The target is a phage head closure protein from Bacillota.

Target sequence: MKAADFNRKVAFGTVESKQNPNNGSIKKTFVKQFSLWYAPKTRTLNQQYQIQGTPLDNTKVIVVRHNTAVEGIKVAQIDGMMYDIVQYSPDESNSIITYDFVTLKRRA

Starting minibinder sequence: SRRLRRIRRRLDRIVEELIREGILTDPEDVRIVREIVNELFNGPPDERDEEDIVEMIREFANASPRLRKVLSLLAERLKNQ

Backbone model:
Amino acid sequence: MKAADFNRKVAFGTVESKQNPNNGSIKKTFVKQFSLWYAPKTRTLNQQYQIQGTPLDNTKVIVVRHNTAVEGIKVAQIDGMMYDIVQYSPDESNSIITYDFVTLKRRA
Amino acid sequence: SRRLRRIRRRLDRIVEELIREGILTDPEDVRIVREIVNELFNGPPDERDEEDIVEMIREFANASPRLRKVLSLLAERLKNQ
């Protein structure tokens, strides 16, 4: 991974439900806790085939520099779009710089 | 971009300061830190500013227990110039 590849930002946080005072409807709003720079990760053809029809279907993976604050976060936002974080895969190697893989699924 | 070149020169100076001060000494650590700095500025032109570069360096510090002290000082000195 090259440092220049991490040139896009992802926000990590939660979703809050707020009631519209004018009509009573419920609006779900993303509440950012922090952001990281990320790089997209392209799955291999074999990896894509293995996830077809599973709960990981229609997901994408991003890479961030290792940060324990990501553990336990449930929602991410990129370019105004909210995603569920459905998998967090931290790098447990002895590499001098380590990276986390975060699997995102678009929220309906 | 002229802004990114100025930031790069400041980072290069800080790295040399850390070496001179005996904070950054292991040759492998020197190589990796220099590689990080070089790669922060390699790529397509973008609108990143000094704050973005500081954030990226701090992310590297969080991701590297071995280099955390050096990278944290690098980010701190860049911010405080």
């Amino acid at each position: 991974m090259k440092a220049a590849d991490f040139n896009r930002k992802v926000a990590f946080g939660t979703v809050e439900s707020k009631q519209n005072p004018n009509n009573g409807s419920i609006k779900k709003t993303f509440v950012k806790q922090f952001s990281l720079w990320y790089a997209p990760k392209t799955r291999t053809l074999n990896q894509q085939y293995q996830i077809q029809g599973t709960p990981l279907d229609n997901t994408k993976v991003i890479v961030v520099r290792h940060n324990t604050a990501v553990e336990g976060i449930k929602v991410a936002q990129i370019d105004g779009m909210m995603y569920d974080i459905v998998q967090y895969s931290p790098d447990e190697s002895n590499s001098i710089i380590t990276y986390d893989f975060v699997t995102l699924k678009r929220r309906a | 971009s002229r802004r990114l070149r100025r930031i790069r020169r400041r980072l290069d100076r800080i790295v040399e300061e850390l070496i001179r001060e005996g904070i950054l000494t292991d040759p492998e650590d020197v190589r990796i830190v220099r590689e990080i700095v070089n790669e922060l500025f390699n790529g397509p032109p973008d609108e990143r500013d000094e704050e973005d570069i500081v954030e990226m360096i701090r992310e590297f510090a969080n991701a590297s227990p071995r280099l955390r002290k050096v990278l944290s000082l690098l980010a701190e000195r860049l911010k405080n110039q």

Every structure and every effect on binding described here comes from computation, not from experiment.

## Variant 1: position 60

Tyrosine in place of Phe60, in the binder's third helix, makes predicted binding stronger. Both rings lie against the target's Ala3, Arg65 and Ile97, so the contacts do not explain the gain. The added hydroxyl may suit a site that is partly hydrophobic and partly charged. Tyr60 is carried forward in the best design so far.

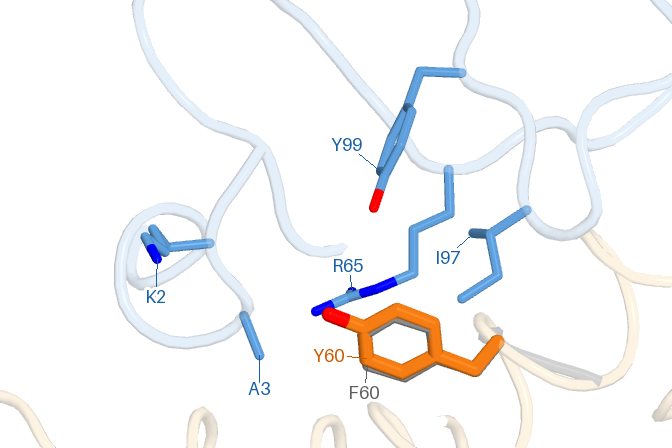
Tyrosine (orange) in place of Phe60 (gray), with target residues Lys2, Ala3, Arg65, Ile97 and Tyr99 in blue. In every panel, a dashed line is a polar contact in that particular model; the text follows the consensus of the predictions, so the two can differ.

## Variant 2: positions 40 and 52

With phenylalanine in place of Leu40 in the second helix and glutamate in place of Asp52 in the third, the binder ranks about level with the best design so far. Position 40 still touches target Ala3, and position 52 still touches target Trp37. Each larger side chain keeps its general character and its partner, which may be why little changes. The pair is not kept.

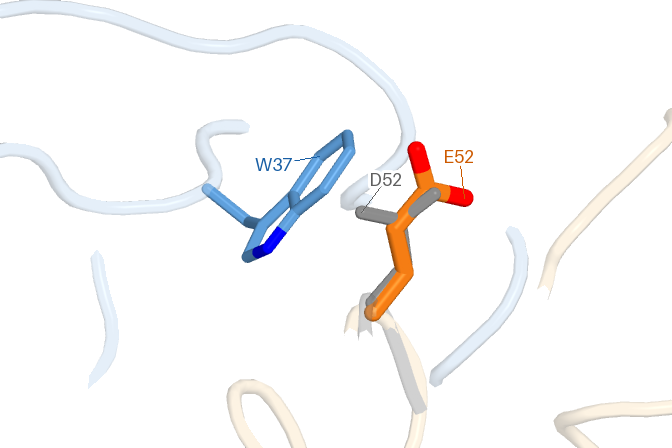
Glutamate in place of Asp52, beside target Trp37.

## Variant 3: position 55

Tyrosine in place of Glu55, in the binder's third helix, is expected to hurt. The glutamate forms a salt bridge with target Lys9 and a hydrogen bond to target Trp37. Tyrosine instead rests against that tryptophan and hydrogen-bonds to the backbone of target Ser35. These contacts apparently do not make up for the lost charge pair, and Glu55 stays.

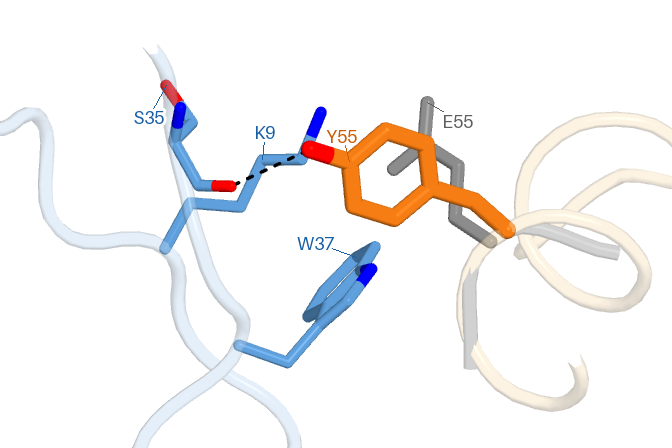
Tyrosine in place of Glu55, with target Lys9, Ser35 and Trp37.

## Variant 4: position 63

Valine in place of Ala63, at the end of the binder's third helix, has a strongly negative predicted effect. Alanine sits against target Arg65 and His66 while its backbone hydrogen-bonds to target Thr98. Valine adds contact with target Ile97 but loses the bonds to Thr98, and binder Ser64 now touches target Ile96 without bonding to its backbone. The branched side chain probably prevents the close approach these bonds require.

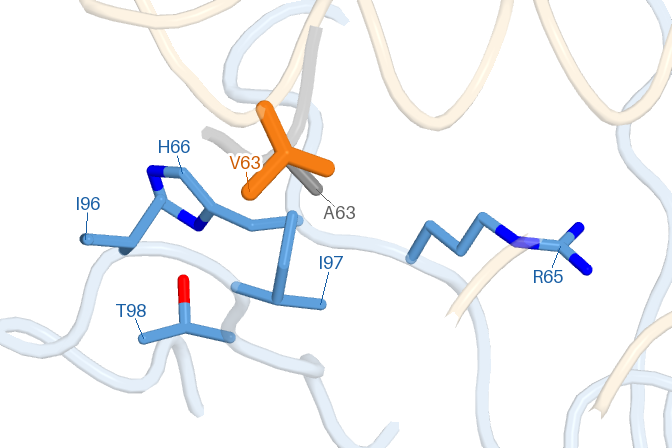
Valine in place of Ala63, among target Arg65, His66, Ile96, Ile97 and Thr98.

## Variant 5: positions 62 and 64

The binder takes leucine in place of Asn62, in the third helix, and leucine in place of Ser64, in the following loop, and ranks far lower. Position 62 is peripheral before and after. Leu64 trades serine's hydrogen bond to the backbone of target Ile96 for nonpolar contact with Ile96 and Ile97. Binder Glu39, Glu59 and Tyr60 also lose packing against target Lys2, Arg65 and Ile97, respectively. Losing the serine is a plausible cause, though the two mutations are not separated.

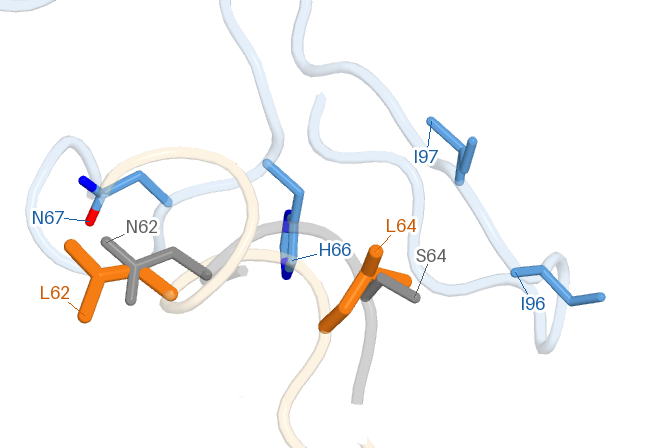
Leucines in place of Asn62 and Ser64, with target His66, Asn67, Ile96 and Ile97.

## Variant 6: positions 55 and 59

Glutamine in place of Glu55 and arginine in place of Glu59, both in the third helix, leave the design much less likely to bind, by the model. In the best design so far, binder Glu59 lies against target Leu36, Trp37 and Arg65, hydrogen-bonding to the Trp37 backbone and pairing with the charge of Arg65. The mutations remove the acidic partners of both target Lys9 and Arg65, and bring a positive charge toward the latter. That mismatch could explain the result, but the variant has no reliable bound structure to inspect.

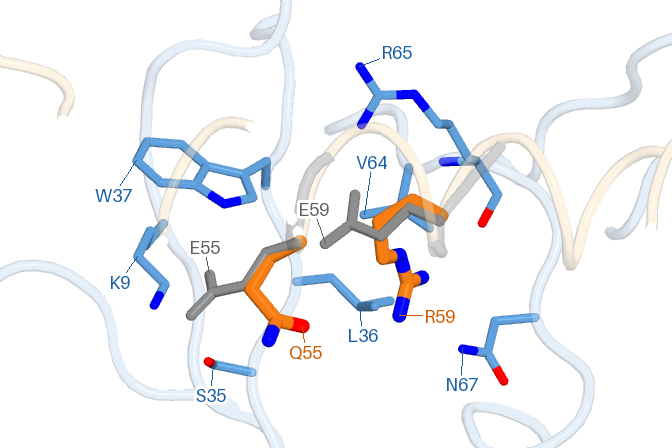
Glutamine in place of Glu55 and arginine in place of Glu59, overlaid on the earlier design's pose near target Lys9, Leu36, Trp37 and Arg65.

## Variant 7: position 59

Predicted binding is far weaker with tyrosine in place of the binder's Glu59. The model cannot place this variant with confidence, so its contacts are unknown. An aromatic ring offers packing surface, but it presumably cannot replace a compact carboxylate that engages both target Arg65 and the backbone of target Trp37.

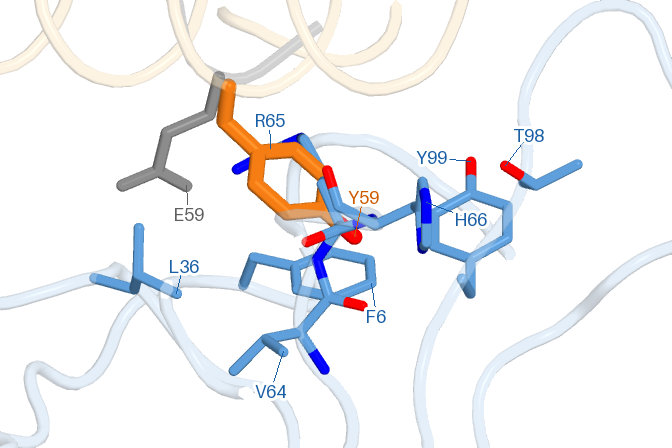
Tyrosine in place of Glu59, overlaid on the earlier design's pose near target Phe6, Leu36, Arg65 and Tyr99.

## Variant 8: positions 52 and 60

Phenylalanine in place of Asp52 and asparagine in place of Tyr60, both in the binder's third helix, are together expected to hurt considerably. Phe52 keeps contact with target Trp37 and also reaches Asn7. Asn60 touches and hydrogen-bonds to target Arg65, but no longer spans the target's Ala3 and Ile97. Uncovering that hydrophobic patch may be the larger cost, although the mutation at 52 could contribute.

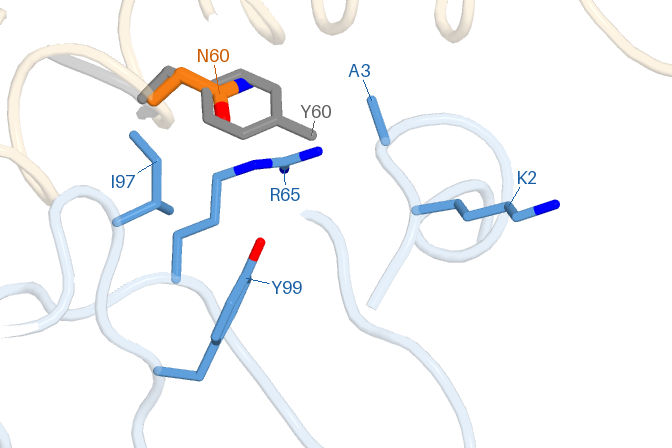
Asparagine in place of Tyr60, with target Ala3, Arg65 and Ile97.

## Variant 9: position 64

With proline in place of the binder's loop residue Ser64, the design ranks far lower. Proline touches target Ile96 but has no hydroxyl to bond to its backbone. Next door, binder Ala63 loses its hydrogen bonds to target Thr98 and its contact with target Arg65. The rigid ring probably reshapes this turn, and, as with leucine, nonpolar contact seems a poor substitute for serine's hydrogen bond.

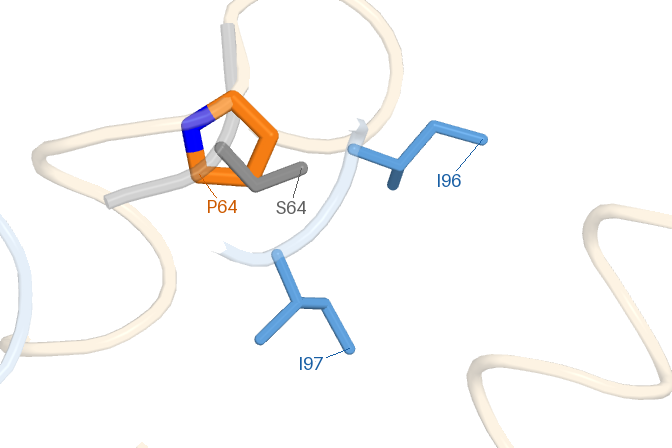
Proline in place of Ser64, beside target Ile96 and Ile97.

## Variant 10: position 39

Arginine in place of Glu39, in the binder's second helix, leaves predicted binding essentially unchanged. Glutamate rests on target Lys2 and Ala3, whereas arginine only grazes target Ala3 and Tyr99. Elsewhere, binder Asn62 gains a hydrogen bond to the backbone of target His66, and binder Tyr60 loses contact with target Ala3. Tolerance of a reversed charge suggests that this glutamate matters much less than Glu59. The mutation is not adopted.

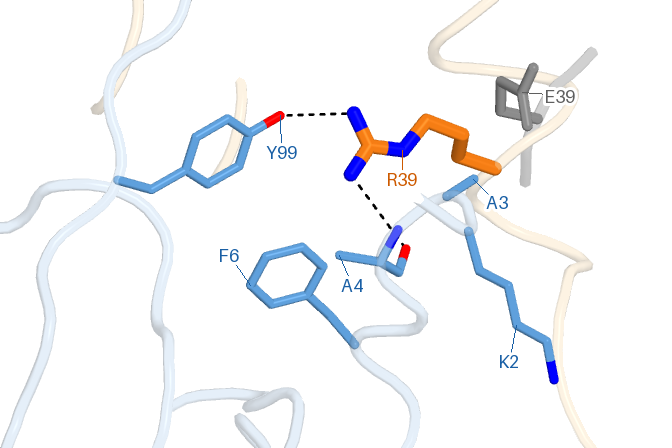
Arginine in place of Glu39, with target Lys2, Ala3 and Tyr99.

## Variant 11: position 63

Methionine in place of the binder's Ala63 makes predicted binding much weaker. Like valine, it adds contact with target Ile97 while the hydrogen bonds to target Thr98 disappear, along with the bond from binder Ser64 to target Ile96. Binder Glu39 and Tyr60 also lose touch with target Lys2 and Ile97, respectively. Since a flexible side chain does much the same damage as a branched one, size is the likely problem.

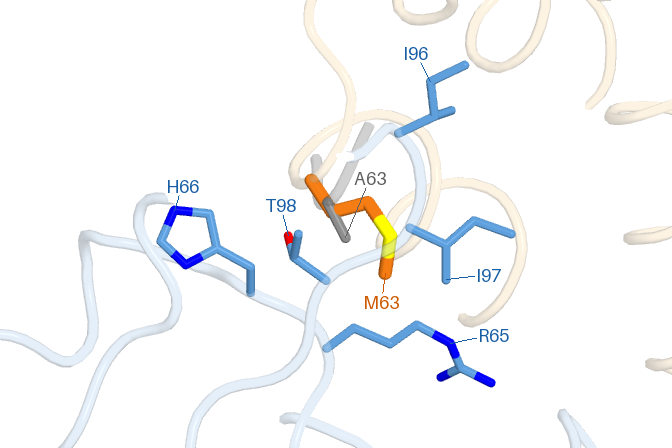
Methionine in place of Ala63, among target Arg65, His66, Ile96, Ile97 and Thr98.

## Variant 12: positions 55 and 63

For leucine in place of Glu55 together with asparagine in place of Ala63, the predicted effect on the binder is strongly negative. No dependable bound arrangement emerges. Leucine cannot form a salt bridge with target Lys9, and asparagine adds bulk near target Thr98. Both echo earlier losses at these positions, but their shares cannot be told apart.

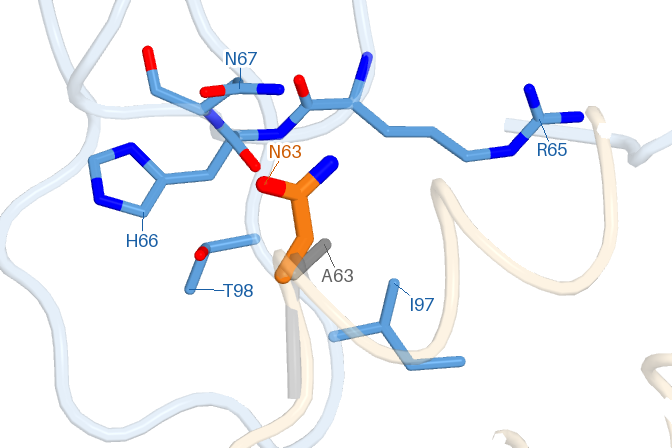
Asparagine in place of Ala63, overlaid on the earlier design's pose near target Arg65, His66, Ile97 and Thr98.

## Variant 13: positions 60 and 64

A binder with leucine in place of Tyr60 and leucine in place of Ser64 ranks far below the best design so far. Leu60 reaches target Arg65 but not Ala3 or Ile97. Leu64 again lies against target Ile96 and Ile97 without serine's hydrogen bond. Binder Ile36 and Leu67 lose their respective contacts with target Ile97 and Ile96, and binder Ala63 loses part of its bonding to target Thr98. Together the mutations appear to loosen the hold on this whole target loop.

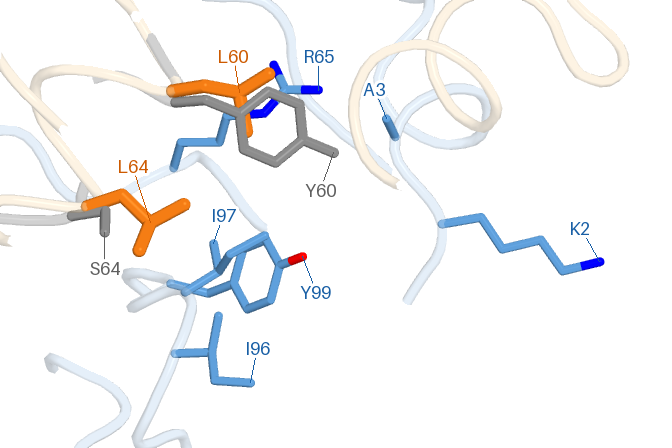
Leucines in place of Tyr60 and Ser64, with target Ala3, Arg65, Ile96 and Ile97.

## Variant 14: position 39

Tryptophan in place of the binder's Glu39 is expected neither to help nor to hurt. The ring keeps contact with target Ala3 and exchanges target Lys2 for Ile97. Binder Arg48 gains contact with target Asn7, while binder Tyr60 loses target Ala3. These shifts may offset each other. Acidic, basic and aromatic side chains all fare similarly here, and Glu39 stays.

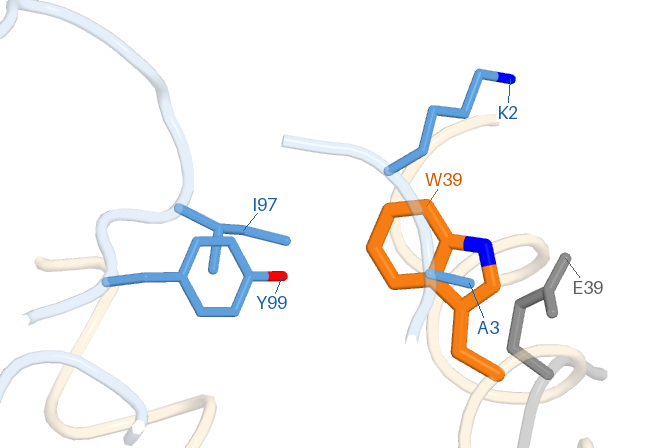
Tryptophan in place of Glu39, with target Lys2, Ala3, Ile97 and Tyr99.

## Variant 15: positions 40 and 48

Phenylalanine in place of Leu40, in the binder's second helix, and phenylalanine in place of Arg48, in the loop after it, make the design more likely to bind, by the model. Phe40 touches target Ala3, as leucine does. Arg48 only brushes target Trp37, whereas Phe48 settles against target Ala4 and Asn7. Binder Glu39 gains a hydrogen bond to the backbone of target Ala3, and binder Ala63 loses its bond to the side chain of target Thr98 while keeping the one between their backbones.

The new packing at 48 is an attractive explanation, since Phe40 brings no evident gain alongside Glu52 in variant 2, but neither phenylalanine is tested alone. Both join Tyr60 in the best design so far.

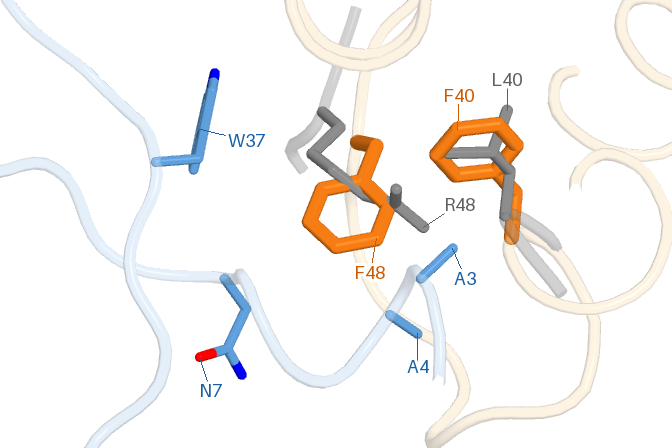
Phenylalanines in place of Leu40 and Arg48, with target Ala3, Ala4, Asn7 and Trp37.

## Variant 16: position 59

Leucine in place of the binder's Glu59 ranks far lower than the updated design. The model finds no convincing placement for it. Leucine is close to glutamate in size, but its side chain can neither pair with target Arg65 nor bond to the backbone of target Trp37. This suggests that filling the space is not enough.

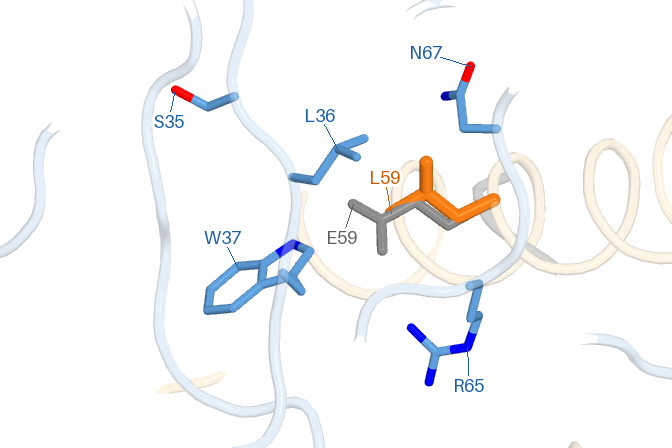
Leucine in place of Glu59, with target Leu36, Trp37 and Arg65.

## Variant 17: positions 48 and 59

With methionine in place of Phe48 and lysine in place of Glu59 in the binder, predicted binding is far weaker. The bound structure is too uncertain to assign contacts. Methionine removes the ring that meets target Ala4 and Asn7, and lysine puts a like charge opposite target Arg65. Given the other results at 59, losing glutamate could account for the drop, so this says little about methionine at 48.

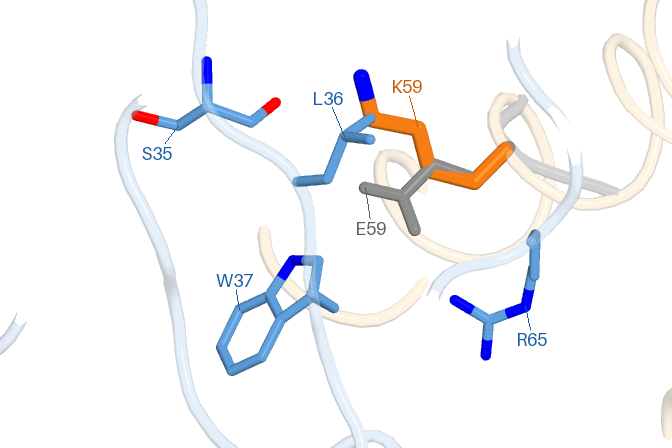
Lysine in place of Glu59, overlaid on the earlier design's pose near target Ser35, Leu36, Trp37 and Arg65.

## Variant 18: positions 36 and 62

Alanine in place of Ile36, in the binder's second helix, and aspartate in place of Asn62, in its third, have a strongly negative predicted effect. Isoleucine rests against target Ile97, while alanine falls short of it and only skims target Ala3. Position 62 remains in marginal contact with target His66 and Asn67. Lost hydrophobic packing is the more visible explanation, though the added negative charge cannot be excluded.

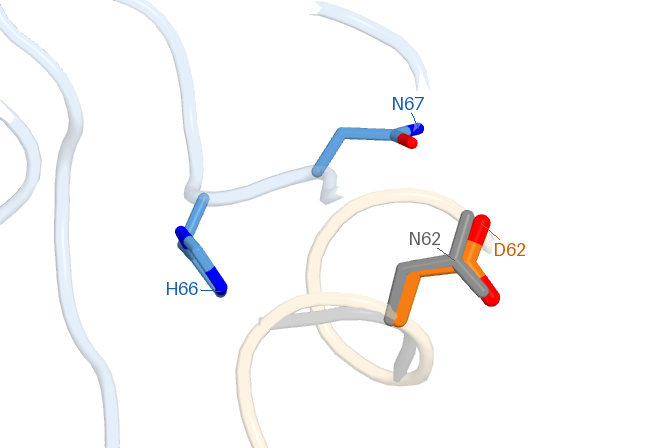
Aspartate in place of Asn62, beside target His66 and Asn67.

## Variant 19: position 59

Arginine in place of the binder's Glu59 makes the design much less likely to bind, by the model. As in variant 6, no trustworthy pose results, but here binder Glu55 is intact, so the mutation at 59 suffices by itself. Repulsion from target Arg65 may contribute. Because uncharged tyrosine and leucine also fare badly, the common cause is more probably the loss of glutamate's salt bridge and hydrogen bond.

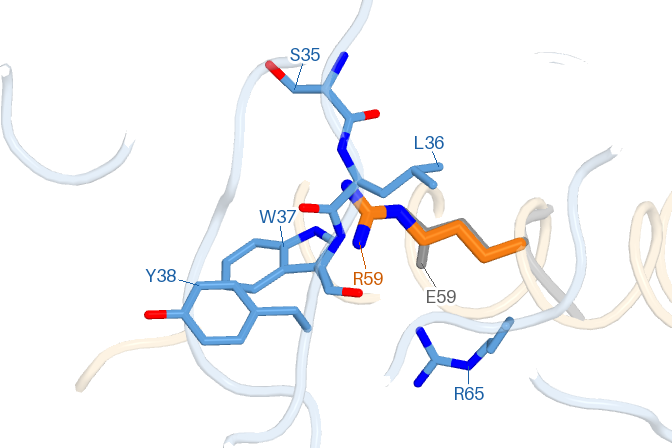
Arginine in place of Glu59, overlaid on the earlier design's pose near target Leu36, Trp37 and Arg65.

## What the predictions favor

The best design overall is variant 15, which ranks higher than the start and has a confidently predicted interface. It carries phenylalanine in place of Leu40, phenylalanine in place of Arg48 and tyrosine in place of Phe60.

Final sequence: SRRLRRIRRRLDRIVEELIREGILTDPEDVRIVREIVNEFFNGPPDEFDEEDIVEMIREYANASPRLRKVLSLLAERLKNQ

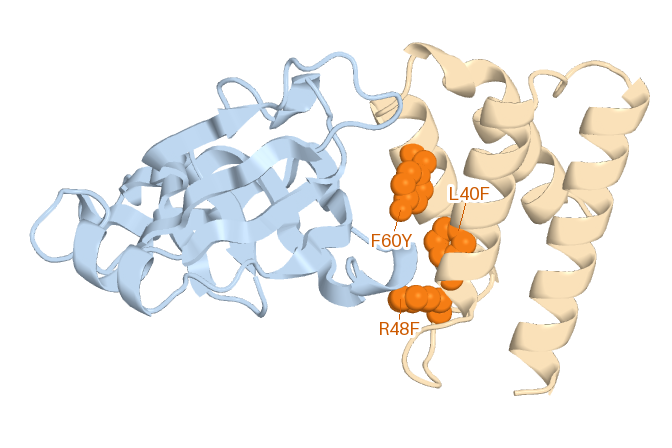
The whole final complex, with the target in pale blue, the binder in pale orange and the side chains that differ from the start as orange spheres.

The predictions favor a binder whose third helix presents acids to the target's basic residues. Glutamate at 59, which engages target Arg65 and the Trp37 backbone, is the clearest preference, and glutamate at 55 supports it by pairing with target Lys9. At the helix's end, they favor a small alanine at 63 and a hydrogen-bonding serine at 64, fitted closely to target Thr98 and Ile96.

Around these polar contacts, the model favors broad packing. Tyrosine at 60 spans target Ala3, Arg65 and Ile97, and is the only mutation expected to help on its own evidence. Isoleucine at 36 and the phenylalanines at 40 and 48 are supported only by paired mutations. Binder Ile32, Met56 and Leu67 also meet hydrophobic target side chains but remain untested, and position 39 accepts varied chemistry.

The changes to avoid are removing either glutamate at 55 or 59, enlarging 63, exchanging serine at 64 for a nonpolar residue and, less certainly, shrinking 36 or 60. In these predictions, extra packing does not repay the loss of the salt bridges or of the hydrogen bonds from 63 and 64 to the target's backbone.